User: A tryptophan in a lysine-rich loop marks this site on the 50S ribosomal protein L22 from Bacillota.

The target sequence is: MSKKKIEQSVRHRATELIKEKGYISPVDLLVKMERLTSKQVEDWRFKRIPYLERVTVGNLAKLNHTMKALKKFANEQNLKPSITTYKSWGKGPKKLLRFSKTGNPYMEELYSTHYVRVKSKRKSEAEKKDE

The starting 63-residue minibinder is: SFEERIKEIVREIPEKMTENFLDELIRILRNYPGREEFLKDLIDAAEEGGAAELVEIFERALD

Modelled complex:
């Protein structure tokens, strides 16, 4: 899939997620784009998979482009970025889940950033800028 | 107590918080005394437990 087609798919699926959930997570986006299955995400949540990219369809360049396209779309839609934490499911000590093969902090932050629709009856963009 | 059990589930076994259960919980909380404080506690529990999905759900309910 070309970079242009990736961008089109990101915009389409991210729009669906905003409508359905009011926010976009990179994990949900990749499932919506059919680059991951819900079963693979569950397996990753239970640490049956050591890092998410191991089972995600697409090479690293395409995944990087997907994340950049998502960030660009989120900015255009005035969505609020929210860095989150993903820890393991199941019995035993909770452990931080890993997204990328190397655990590169930049990629880990990109994958763990949700983009949230702001439901505001207050208006002024100035009052929201201290984010 | 009810509140302590829910916080424990969110913190320790968030995989048990199904969409149907969350919908019903949010519905109950609509007129719940102490709703705001309880939702803030649930957000804290979700963050501590790394249940990133639940953080967003509870923050939106607090809104």

How are its variants judged?

Reply: Each design is compared with the incumbent, the best so far. All structures and binding outcomes are computed, not measured.

User: The binder's loop residue E15 rests against target F46 and W89 and hydrogen-bonds to the G90 backbone, while A52, in binder helix 4, meets target T84 and Y86. Is E15→P/A52→M predicted to attach better?

Reply: No, it is predicted to attach far less well, with no reliable placement. Proline may distort the loop or methionine may crowd the target, but the effects cannot be separated.

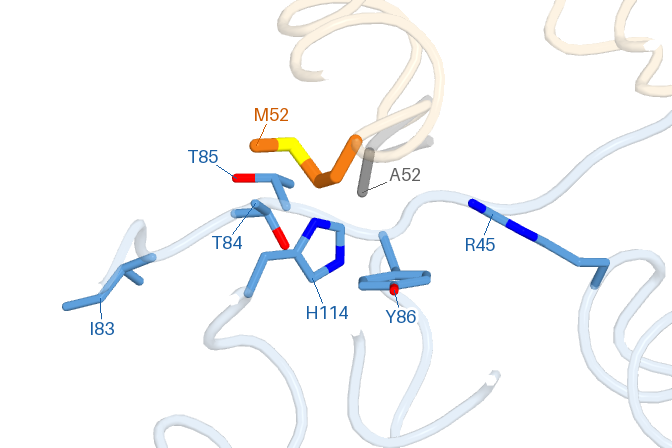
A52→M near target T84, Y86 and H114, with the old side chain gray, the new one orange and target residues blue. Here and below, any dashes link polar atoms that lie close in one sampled model; some don't hold up in repeat predictions, and the text doesn't count them.

User: E53, in binder helix 4, forms a salt bridge with target R45. What does E53→D do to predicted affinity?

Reply: It reduces it sharply, leaving the modelled arrangement uncertain. Aspartate keeps the charge but may be too short for that bridge.

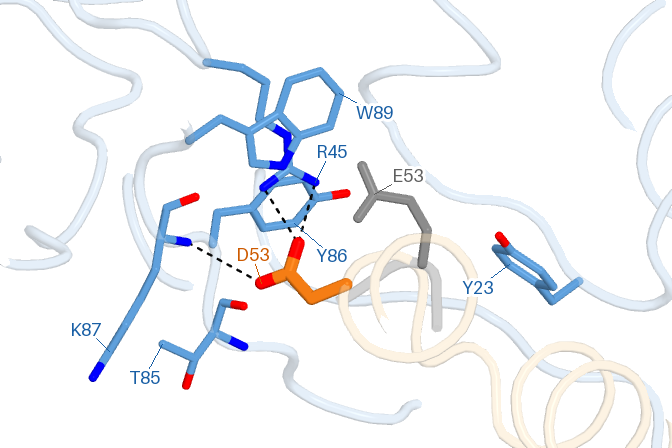
E53→D near target Y23 and R45.

User: E12, in binder helix 1, hydrogen-bonds through its backbone to target K94. Would you expect E12→D to help engagement?

Reply: No, it is expected to hinder it greatly, and no dependable complex emerges. Aspartate could make the same backbone bond, so the contacts do not explain this.

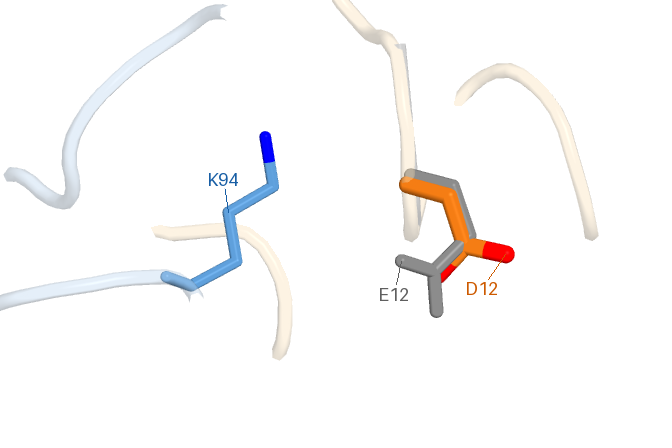
E12→D beside target K94.

User: The binder's loop residue P14 grazes target W89 and K94, and its G49, in helix 3, grazes target K87 and K94. How would binding shift with P14→Q/G49→D?

Reply: It is predicted to weaken greatly, with no clear docking. The binder may need proline's rigidity, a small residue at 49, or both.

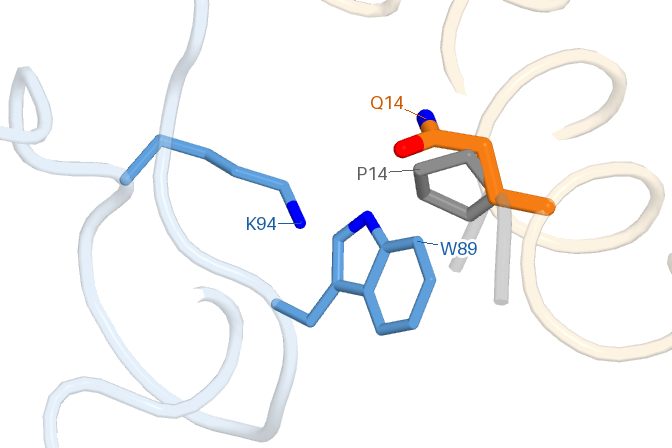
P14→Q near target W89 and K94.

User: The backbone of binder loop residue G50 hydrogen-bonds to target R45 and the K87 backbone, while the binder's terminal D63 brushes target K119. Is G50→V/D63→E an improvement or a regression?

Reply: A large predicted regression, without a trustworthy placement. Branched valine plausibly disrupts the close backbone pairing, though neither edit is isolated.

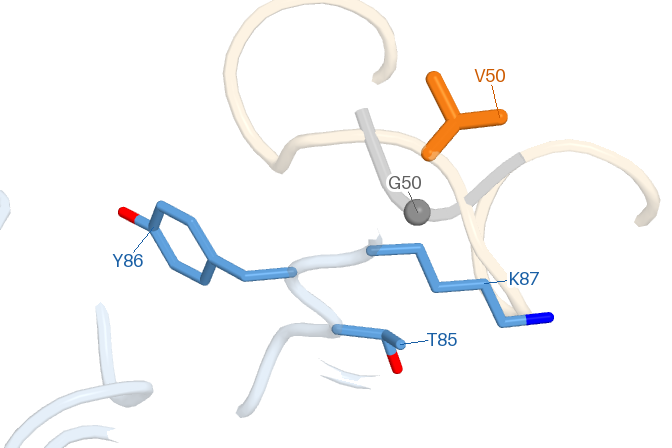
G50→V near target T85, Y86 and K87.

User: Binder A52 lies against target T84 and Y86. Does A52→P gain affinity?

Reply: Yes, predicted affinity improves greatly, and this design becomes the incumbent. The binder shifts, and proline contacts target T84, T85, Y86 and H114. Its compact ring probably fills this surface better while steadying the start of helix 4.

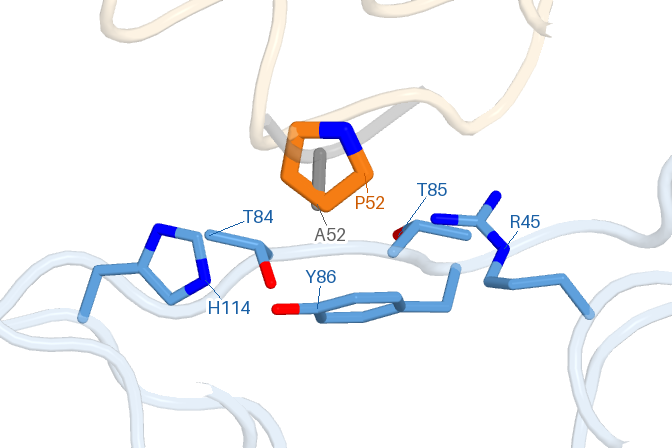
A52→P among target T84, T85, Y86 and H114.

User: With P52 carried forward, binder P14 still skims target W89 and K94. Does P14→E attach better?

Reply: No, modelled attachment is far poorer, with no settled position. A negative charge might suit the nearby lysine, so the loss suggests that proline's hold on the loop matters more.

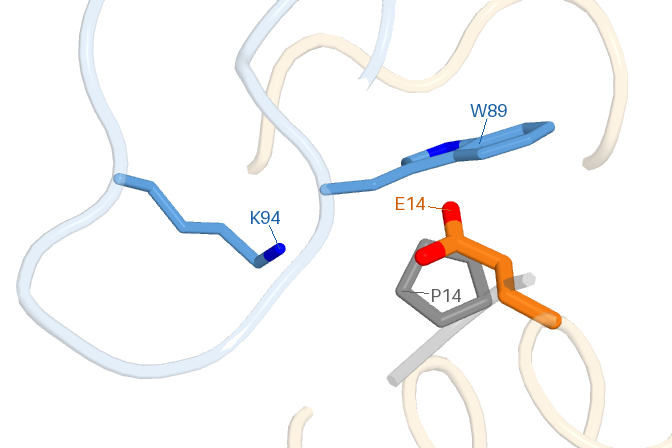
P14→E near target W89 and K94.

User: R60, in binder helix 4, touches target K21, hydrogen-bonds to its backbone and sits near the like-charged target R117. What does R60→E do to affinity?

Reply: It leaves predicted affinity about the same, so R60 stays. Glutamate forms a salt bridge with target K119, perhaps trading one useful interaction for another.

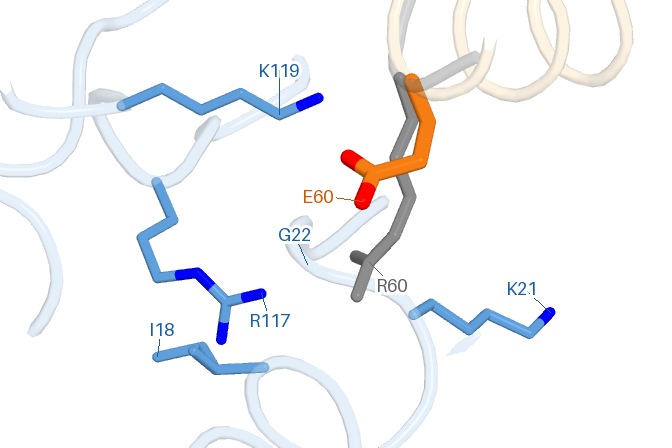
R60→E near target K21, R117 and K119.

User: E56, also in binder helix 4, lies against target Y23 and H114 and hydrogen-bonds to the latter. Would you expect E56→H to help?

Reply: Yes, it is expected to help, giving a new incumbent. Histidine keeps those contacts and the hydrogen bond, although binder P52 loses touch with target T85. A ring may fit the two aromatic neighbours better than a carboxylate does.

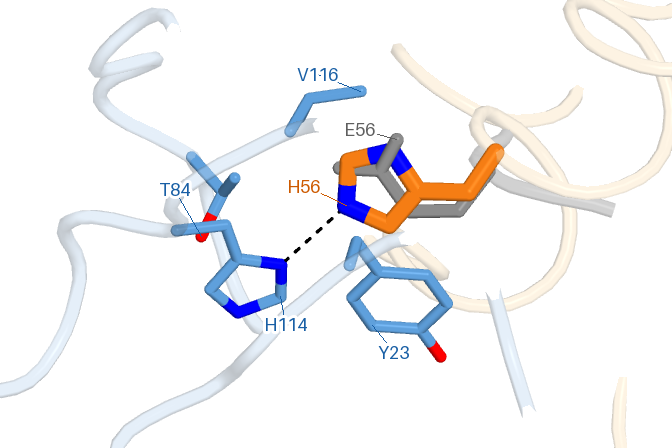
E56→H beside target Y23 and H114.

User: The binder now carries P52 and H56. Its E53 pairs with target R45, and its D63 brushes target K119. How would binding shift with E53→D/D63→G?

Reply: Predicted binding hardly shifts, so the incumbent stays. Binder D53 swaps the salt bridge for a hydrogen bond to target Y23, near the like-charged target D28, and G63 makes no lasting contact. E53→D is very costly in the starting design, so the improved interface may cushion it here, though D63→G could also contribute.

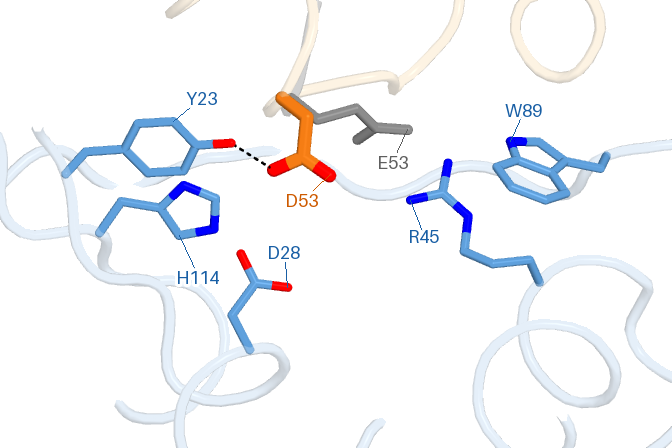
E53→D near target Y23, D28 and R45.

User: Binder P52 nestles against target T84, Y86 and H114. Is P52→M an improvement or a regression?

Reply: A large regression in computed binding. Methionine keeps only the T84 contact, suggesting that a long, flexible chain fits poorly here.

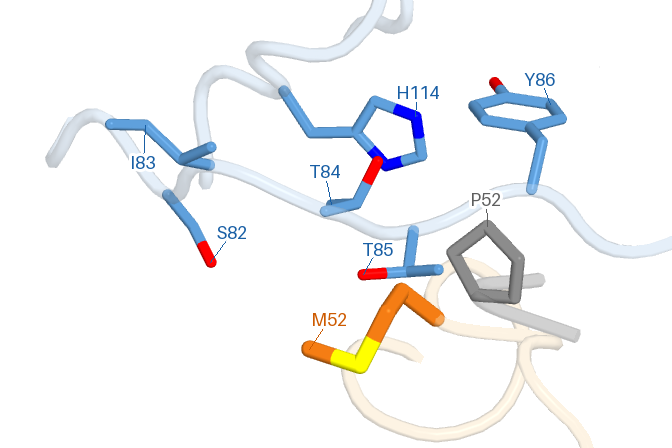
P52→M near target T84, Y86 and H114.

User: Does P52→N, replacing that same proline, gain affinity?

Reply: No, predicted affinity falls steeply, and the docking is unreliable. Polar asparagine probably supplies neither proline's nonpolar surface nor its rigidity.

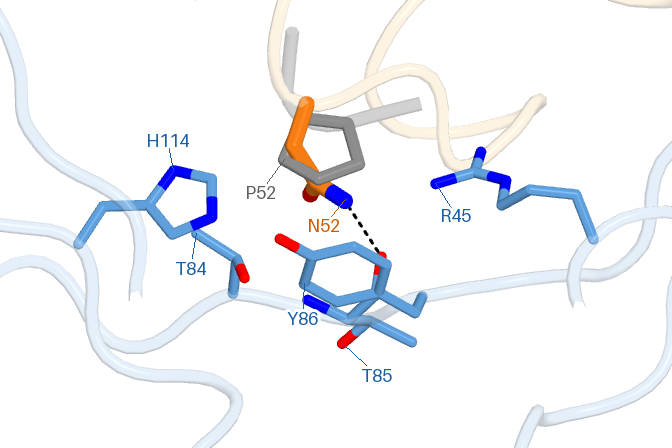
P52→N near target T84, Y86 and H114.

User: Binder P14 has only glancing contact with target W89 and K94. Does P14→Y attach better?

Reply: No, it is predicted to attach far less well, with no convincing placement. An aromatic ring fares as poorly as glutamate, again suggesting that proline shapes the loop.

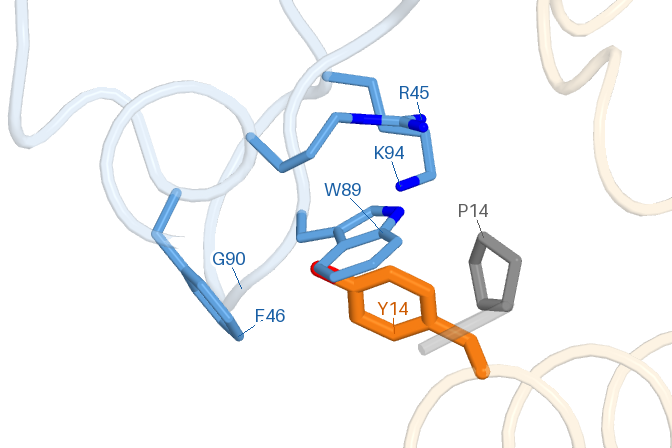
P14→Y near target F46, W89 and K94.

User: The binder's loop residue I13 has no persistent target contact, and its G49 skims target K87 and K94. What does I13→E/G49→S do to affinity?

Reply: It raises predicted affinity, and both edits join the incumbent. Binder E13 rests against target K91, while S49 keeps the same faint contacts. Elsewhere, binder R60 is no longer close to target R117. Glutamate may suit the lysine-rich loop, but neither edit can take the credit alone.

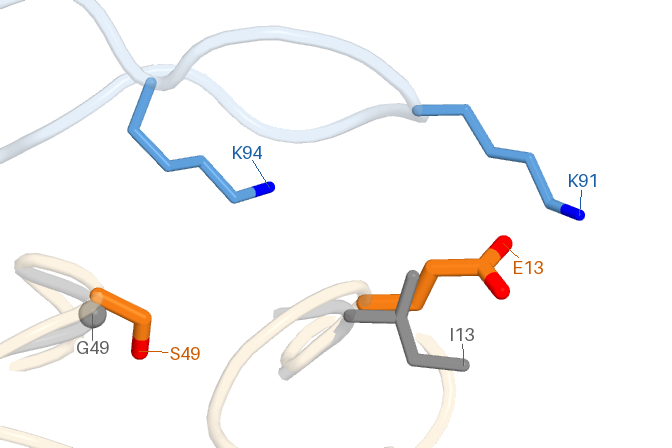
I13→E/G49→S near target K91 and K94.

User: Binder E15 lies across target F46 and W89 and hydrogen-bonds to the G90 backbone. Would you expect E15→V to help?

Reply: No, it is expected to hinder engagement. Valine keeps both aromatic contacts but loses the hydrogen bond, which likely explains the cost. Binder R60 also comes near target R117 again.

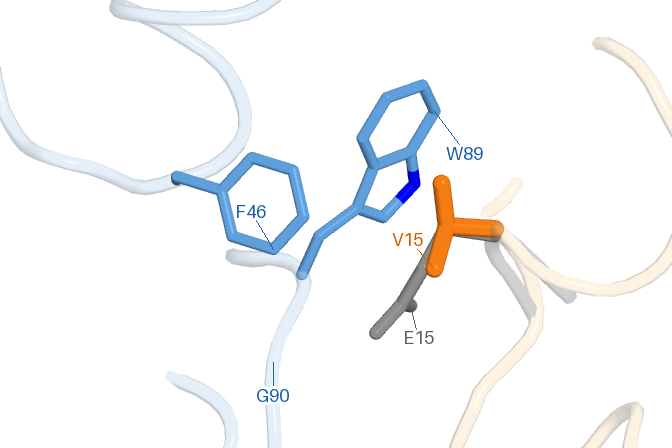
E15→V beside target F46, W89 and G90.

User: Binder G50 makes backbone hydrogen bonds to target R45 and K87. How would binding shift with G50→Q?

Reply: It is predicted to weaken greatly, leaving no well-defined complex. As the valine design also suggests, this loop may need glycine's small size or unusual backbone angles.

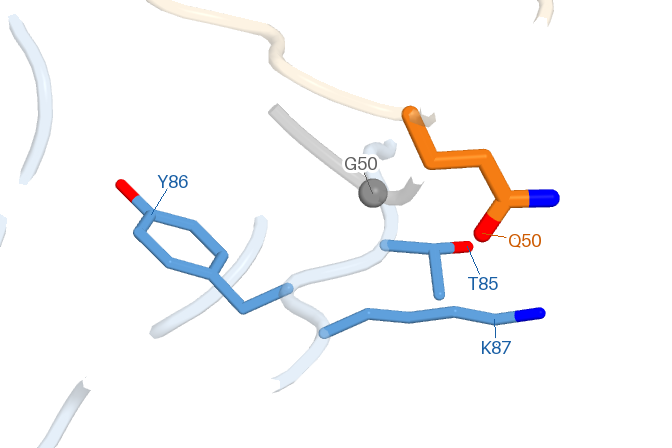
G50→Q near target T85, Y86 and K87.

User: Which design is best overall?

Reply: The one carrying I13→E/G49→S/A52→P/E56→H. Its predicted binding is far better than the start's, and its interface is modelled with confidence.

Its sequence is: SFEERIKEIVREEPEKMTENFLDELIRILRNYPGREEFLKDLIDAAEESGAPELVHIFERALD

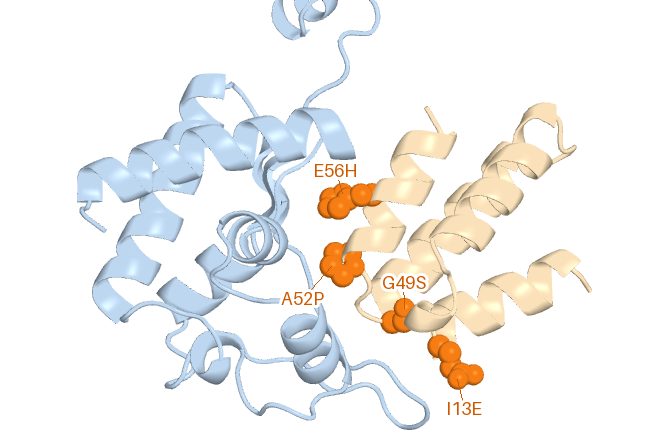
The final complex, with the target pale blue, the binder pale orange and side chains that differ from the start as orange spheres.

User: What does this target want from a binder?

Reply: In binder helix 4, the predictions favor a compact proline at 52 against target T84, Y86 and H114, and histidine at 56 against target Y23 and H114. Glutamate at 53 reaches target R45 and is safer than aspartate, whose effect depends on the rest of the design.

Facing the tryptophan loop, they favor glutamate at binder position 15, which both touches target F46 and W89 and hydrogen-bonds to G90. The binder's backbone adds bonds from E12 to target K94, from E48 to target K87, and from G50 to target R45 and K87. Binder E13 and S49 are favored as a pair, while position 60 accepts arginine or glutamate.

The predictions argue against replacing binder P14 or G50, shortening E12 to aspartate, putting valine at 15, or putting methionine or asparagine at 52.